An arginine, long, positively charged and set just after a proline near the start of a helix, is the most distinctive residue of this site. It belongs to a peptide maturation system acyl carrier-related protein from Ruminiclostridium cellobioparum, the target of an antibody Fv. All the structures and binding effects that follow are computed predictions, not measurements.

The target sequence is: MKNILSRQSVNEKLSNIFINRFGLDLETVANEDFDRHLLGNVFRLAPRDLVYIYMDIEREFGVSIPDEAVTSGALATINGTIDLICSQLYKIEQDAV

The starting antibody is: VH: QVQLQESGPGLVKPSQTLSLTCTVSGGSISSGFDLWSWIRQPPGKGLEWIGVIAYSEYTYYSPSLKSRVSISWDTSKNQFSLKLSSVTPADTAVYYCARLSILLFLGSFQYWGQGTMVTVSS VL: QSALTQPPSVSGTPGQSVTISCAGANNDVGGFDLVSWYQQLPGTAPKLMIYKVSSRPSGIPDRFSGSKSGNTASLTISGLQAEDEADYYCASFSPGGDTVFGTGTKLTVL

Predicted structure:
Amino acid sequence: MKNILSRQSVNEKLSNIFINRFGLDLETVANEDFDRHLLGNVFRLAPRDLVYIYMDIEREFGVSIPDEAVTSGALATINGTIDLICSQLYKIEQDAV
Amino acid sequence: QVQLQESGPGLVKPSQTLSLTCTVSGGSISSGFDLWSWIRQPPGKGLEWIGVIAYSEYTYYSPSLKSRVSISWDTSKNQFSLKLSSVTPADTAVYYCARLSILLFLGSFQYWGQGTMVTVSS
Amino acid sequence: QSALTQPPSVSGTPGQSVTISCAGANNDVGGFDLVSWYQQLPGTAPKLMIYKVSSRPSGIPDRFSGSKSGNTASLTISGLQAEDEADYYCASFSPGGDTVFGTGTKLTVL
């Protein structure tokens, strides 16, 4: 398995999304802030930013974000988002025939 | 099912503060991704977005109203509120509260209250 | 200050298709990828008909369709029916992070 499920590879692609949308390089974010709410006082993202992140994730990773992941708050933090992407990529690999 | 209901005075005098509350049932306002909005419609006119409140009391207001608008919430009562200061008769409108569904409906308003008419008159 | 421009009115007869346009003055961010459409019957709250330019919520008939080209989004109602007579509003997110509604269109079914 090459690195399609690698957390590092997901982090790097997600960082490019954040750079392109917000000018935010995830390499500059402190590790403890990866669990901060994206709409909260640390990141102060706007509501539309989350919609664009959602659309970019589905396009760039070729995944479908399930409604349960949204309602459970998985996309509220950077770490939650990375975990979700990794989980969806693993499911696609398992379903490949 | 999420339901929203506006409440507050139907008549407000000029120069006073218009104050409305939206009570939410069938879901929590503190879920993290839903945004809670006020929208108004003057009689016979179009919809005008007022603003939203989000997680951690993060707010966005319409630029034309920003200097007079405050949106707040009380999560213990599952409510959010609008204050519009220094009102004039031009603020007469039906006021709606609505849920902005960020991720499920990608920034659209799926759930609306029934609306409440507020008249600004002496 | 960038209200989305809609025609004030459109009309059609039952069975026809009508199209309502929604034009942005300047939309460098979001590019009408986040356009939604609302139907408002007299005396009622608006109802979401289309989101993300062309997606229909559950329960919305497929004769309602959305599209975009450049800075213009369109709502098309095919097989027009009397109950489609209503006011229609588009909305999008602006570059500043606020929501912008269109000026509204009265659809009359003749």

Numbering runs sequentially along each chain. HC and LC mark the antibody's heavy and light chains, and residues with neither mark are the target's. Each mutant is made from, and compared with, the best design so far.

How does LC S94G, in CDR-L3, affect affinity for the target? Predicted affinity increases, and the swap is kept. LC Ser94 has no steady contact, and glycine only grazes Arg48. Around it, LC Phe93 gains Pro47, LC Leu34 gains Arg48 and HC Leu104 gains Thr71, while HC Ile102 loses Val51. Glycine's flexibility may let the loop settle against the helix.

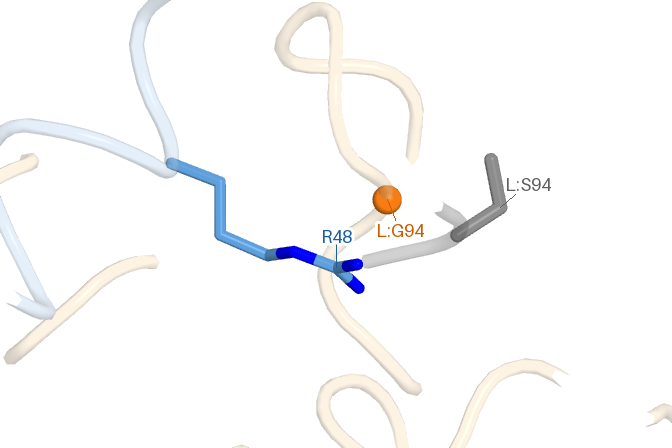
LC S94G beside target Arg48, with the old side chain in gray, the new one in orange and the target's residues in blue. Dashes in these pictures mark polar contacts in a single prediction; the text goes by what most predictions agree on, which may be fewer bonds.

What's the verdict on LC G96F, in the same loop? Neutral, with modelled binding about unchanged, so glycine stays. LC Gly96 brushes Pro47, and the much larger phenylalanine merely brushes Ala46 as well. The ring seems to find little to rest on.

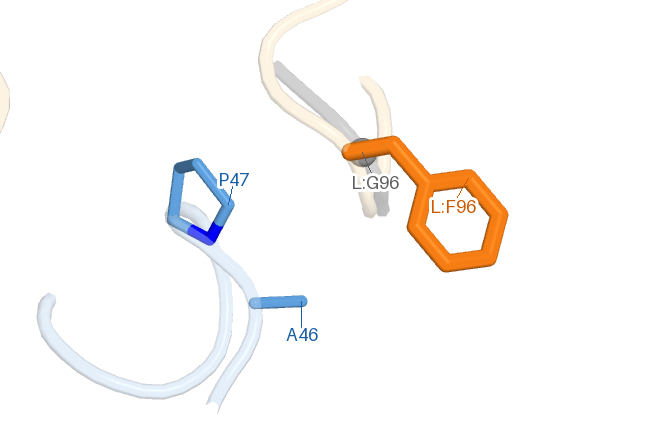
LC G96F with target Ala46 and Pro47.

Does LC G96K help, hurt or make no difference? It makes no real predicted difference and is set aside. Lysine also just skims Ala46 and Pro47, while HC Ile102 picks up Leu50. Tolerance of both a ring and a charge suggests that this position lies at the rim of the interface.

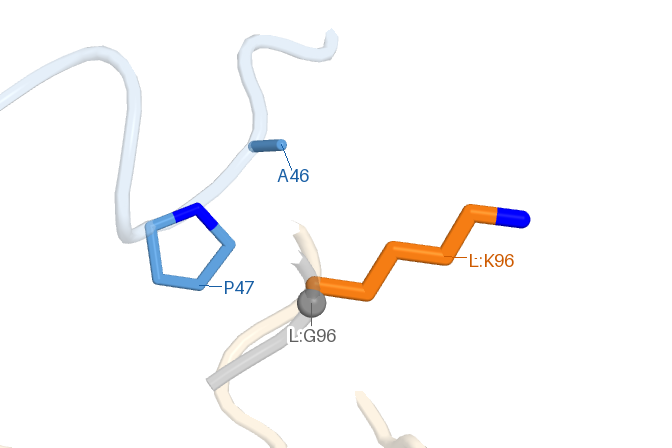
LC G96K with target Ala46 and Pro47.

Would HC L35D, in CDR-H1, strengthen, weaken or preserve binding? It weakens it, by this estimate, and leucine stays. HC Leu35 packs against Pro47, whereas aspartate hardly reaches it. The antibody shifts on the target, with HC Tyr55 moving from His37 to Pro47. Proline's nonpolar ring offers a carboxylate no partner, which probably explains the cost.

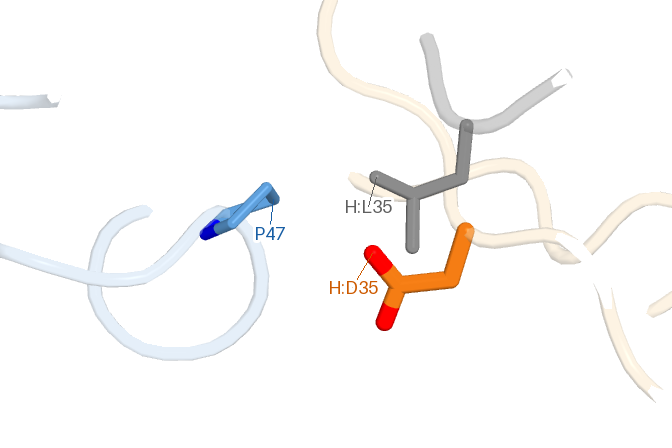
HC L35D with target Pro47.

What effect does HC I102V, in CDR-H3, have on affinity? None is discernible in the prediction, so isoleucine remains. Valine, one carbon smaller and similarly branched, rests on Pro47 as isoleucine does. LC Pro95 loses its backbone hydrogen bond to Arg48, without an evident overall penalty.

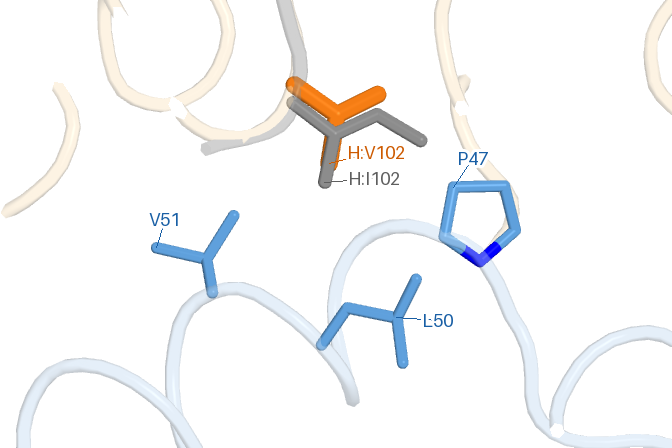
HC I102V with target Pro47, Leu50 and Val51.

And what's the verdict on HC I102F? Unfavourable, with weaker predicted binding, and it is dropped. Phenylalanine keeps Pro47 and adds Leu50 and Val51, and HC Leu103 also gains Val51. More contact need not mean a better fit: the rigid ring may crowd a space that suits isoleucine or valine.

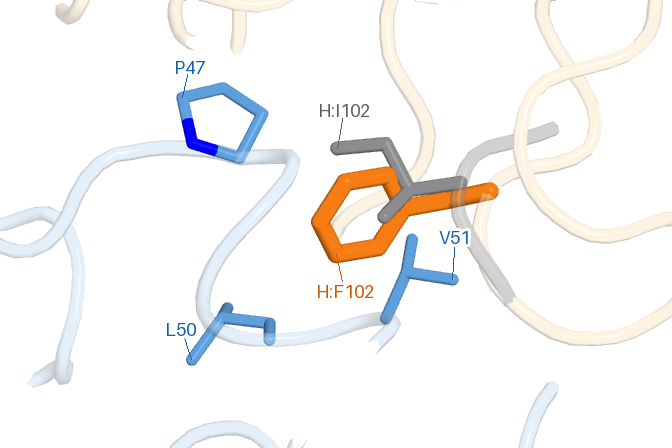
HC I102F with target Pro47, Leu50 and Val51.

Is LC F93Y, in CDR-L3, helpful, harmful or neutral? It is predicted to hurt, so phenylalanine stays. LC Phe93 lies against Pro47, Arg48 and Val51 and has a backbone hydrogen bond with Arg48. Tyrosine keeps all but Val51, and HC Leu104 loses Thr71. The added hydroxyl may sit poorly in these largely nonpolar surroundings.

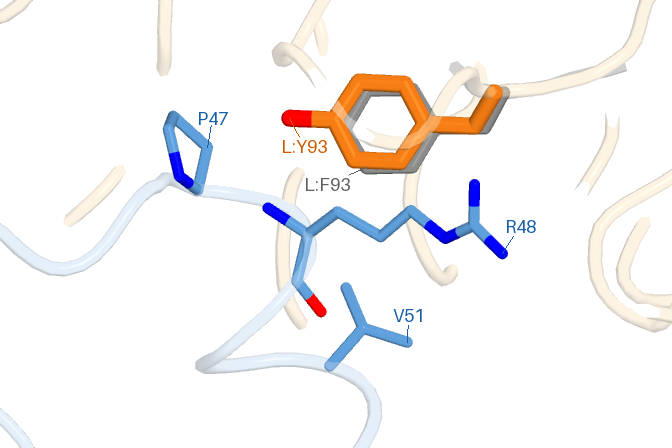
LC F93Y with target Pro47, Arg48 and Val51.

Would LC F93I leave binding stronger, weaker or the same? Weaker, by this estimate, and it too is discarded. Isoleucine retains the packing and hydrogen bond with Arg48 but gives up Pro47 and Val51, and HC Leu104 again leaves Thr71. Being nonpolar is apparently not enough without the reach of a flat ring.

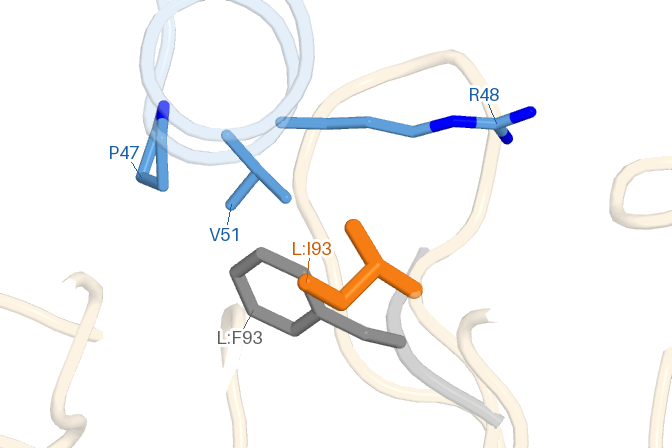
LC F93I with target Pro47, Arg48 and Val51.

How do HC F33T in CDR-H1 and LC P95Y in CDR-L3 together affect affinity? Computed affinity increases, and both are carried forward. Threonine keeps phenylalanine's contacts with Leu50 and Ala76 but releases His37 and Leu75. Nearby, HC Gly32 forms a backbone hydrogen bond with His37, and HC Ser56 bonds to the backbone of Leu39.

LC Tyr95 preserves proline's packing and backbone bond with Arg48, adds packing on Ala46 and Asp49, and hydrogen bonds to Asp49. A few contacts go, including that of LC Phe93 with Val51. Either swap could contribute, and since they arrive together neither can take the credit alone.

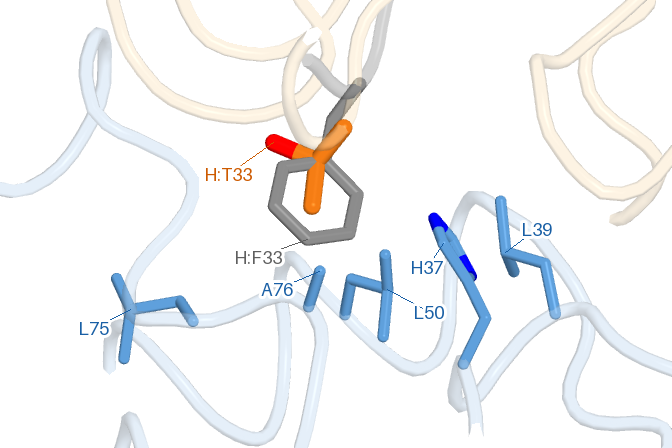
HC F33T with target His37, Leu39, Leu50, Leu75 and Ala76.

What's the verdict on LC L34F, in CDR-L1? Favourable: predicted binding improves, and this becomes the best design so far. Leucine packs only on Arg48 at this stage, while phenylalanine spans Arg48, Val51 and Tyr52. A broad ring plausibly suits this face of the helix, where it can meet both an arginine and another aromatic.

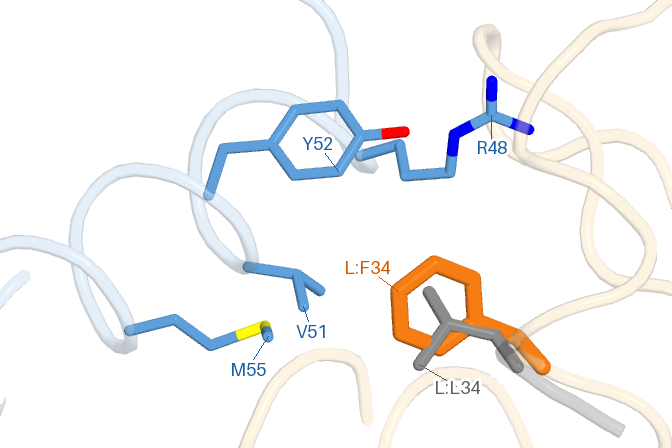
LC L34F with target Arg48, Val51, Tyr52 and Met55.

Does HC A54T, in CDR-H2, help, hurt or do neither? It hurts in the prediction, so alanine stays. HC Ala54 lightly touches Leu39, but threonine has no lasting contact. HC Tyr55 regains His37, while the hydrogen bonds from HC Ser56 to Leu39 and HC Ser31 to Gly73 disappear. The branched side chain may nudge these loops out of place.

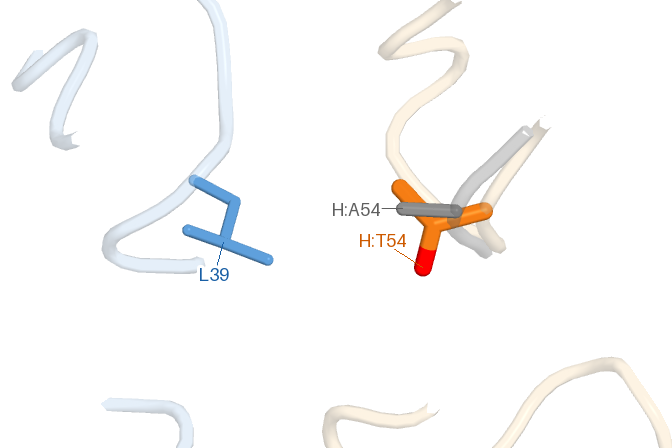
HC A54T with target Leu39.

Would LC F93S combined with LC G96V strengthen, weaken or preserve binding? The pair weakens it greatly, by this estimate, and neither is kept. Serine loses phenylalanine's hold on Pro47 and Arg48, hydrogen bond included. Valine packs on Arg48, where glycine skimmed Ala46 and Pro47, and the HC Ser31 bond to Gly73 also goes. Earlier mutants make the missing ring the likelier cause, though valine is not tested alone.

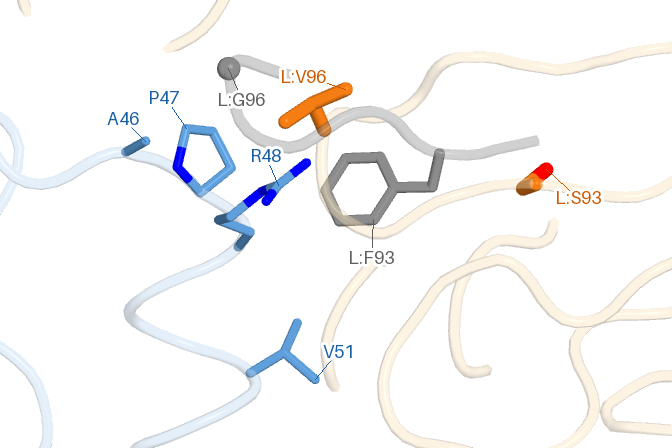
LC F93S and LC G96V with target Ala46, Pro47, Arg48 and Val51.

What does LC Y95L do to affinity? Predicted affinity falls sharply, so tyrosine stays. Leucine still packs on Arg48 but loses Ala46, Asp49 and the hydrogen bonds to Arg48 and Asp49. Elsewhere, LC Phe34 leaves Tyr52, and the bonds to Leu39 and Gly73 break. Tyrosine's ring and hydroxyl seem to provide an anchor that leucine cannot.

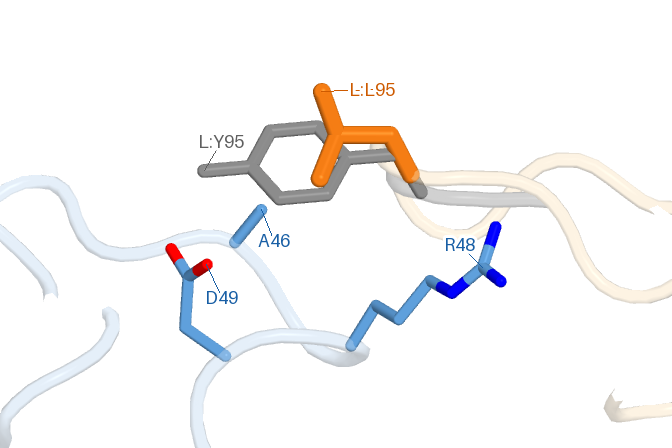
LC Y95L with target Ala46, Arg48 and Asp49.

What's the verdict on HC L106F, in CDR-H3? Favourable, with better modelled binding, and the swap is adopted. Leucine and phenylalanine both pack on Val51, so the contacts do not explain the gain. The ring might simply cover this nonpolar patch more fully.

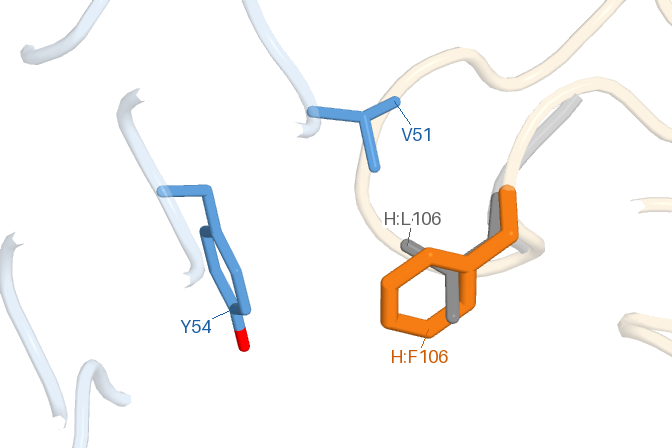
HC L106F with target Val51 and Tyr54.

Is LC G30H, in CDR-L1, helpful, harmful or neutral? It is predicted to be neutral, and glycine remains. Histidine, like glycine, only grazes Arg48 and Tyr52. Being near useful target residues appears to count for little unless the side chain settles against them.

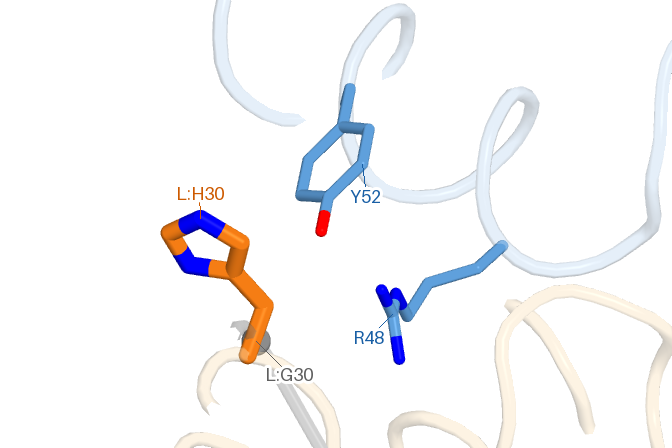
LC G30H with target Arg48 and Tyr52.

Would HC I102W make binding stronger, weaker or no different? Much weaker, by this estimate, so isoleucine stays. Tryptophan keeps Pro47 and Leu50 and reaches Leu39, as does HC Tyr58. However, HC Thr33 loses Leu50, and HC Ser56 loses its packing and hydrogen bond with Leu39. As with phenylalanine, bulk here probably crowds the interface.

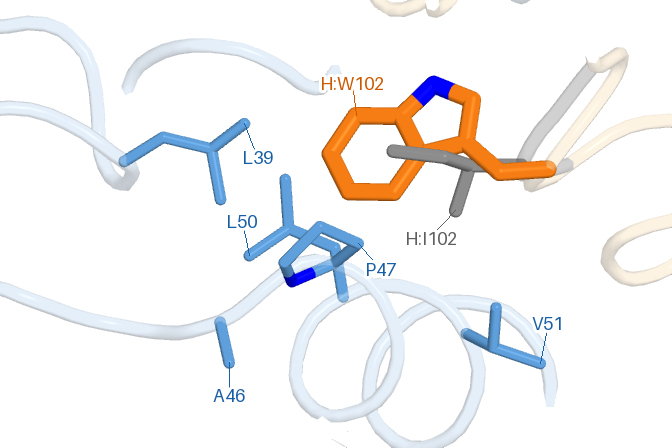
HC I102W with target Leu39, Ala46, Pro47, Leu50 and Val51.

How does LC G96K affect affinity now that its neighbour is LC Tyr95? There is no discernible predicted effect, and it is not kept. Glycine and lysine both just brush Ala46 and Pro47, consistent with a position at the rim.

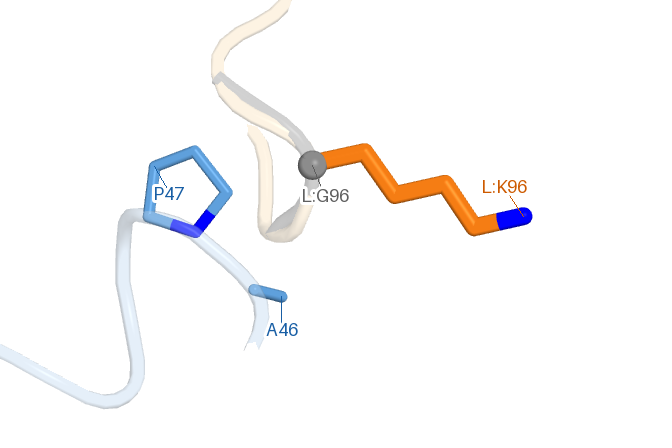
LC G96K with target Ala46 and Pro47.

The best design overall carries HC F33T and L106F with LC L34F, S94G and P95Y. It is predicted to bind far better than the starting antibody, through a confidently modelled interface.

Its sequence is: VH: QVQLQESGPGLVKPSQTLSLTCTVSGGSISSGTDLWSWIRQPPGKGLEWIGVIAYSEYTYYSPSLKSRVSISWDTSKNQFSLKLSSVTPADTAVYYCARLSILLFFGSFQYWGQGTMVTVSS VL: QSALTQPPSVSGTPGQSVTISCAGANNDVGGFDFVSWYQQLPGTAPKLMIYKVSSRPSGIPDRFSGSKSGNTASLTISGLQAEDEADYYCASFGYGGDTVFGTGTKLTVL

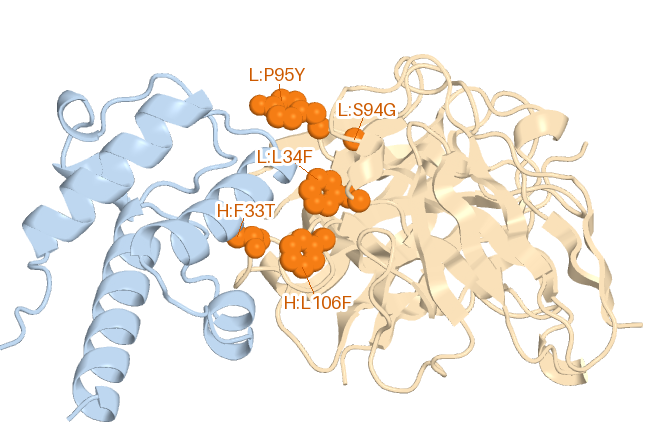
The whole final complex, with the target in pale blue, the antibody in pale orange and side chains that differ from the start as orange spheres.

The predictions favour a binder that surrounds Arg48 with aromatic rings: phenylalanine at LC 34 and LC 93, and tyrosine at LC 95, which also hydrogen bonds to Asp49. Glycine is preferred to serine at LC 94, and LC Asp28, never varied, forms a salt bridge with Arg48.

The neighbouring nonpolar surface favours nonpolar partners of the right size: leucine at HC 35 and isoleucine or valine at HC 102 against Pro47, and phenylalanine at HC 106 against Val51. HC Leu103, also never varied, spans Leu50, Val51, Tyr54, Val70 and Leu75. At the edge, HC Thr33 rests on Leu50 and Ala76, while HC Ser31 and HC Ser56 bond to the target's backbone.

The same predictions argue against aspartate at HC 35, aromatic bulk at HC 102, threonine at HC 54, and replacing LC Phe93 or LC Tyr95. LC 30 and LC 96 tolerate the single swaps tried but gain nothing from them.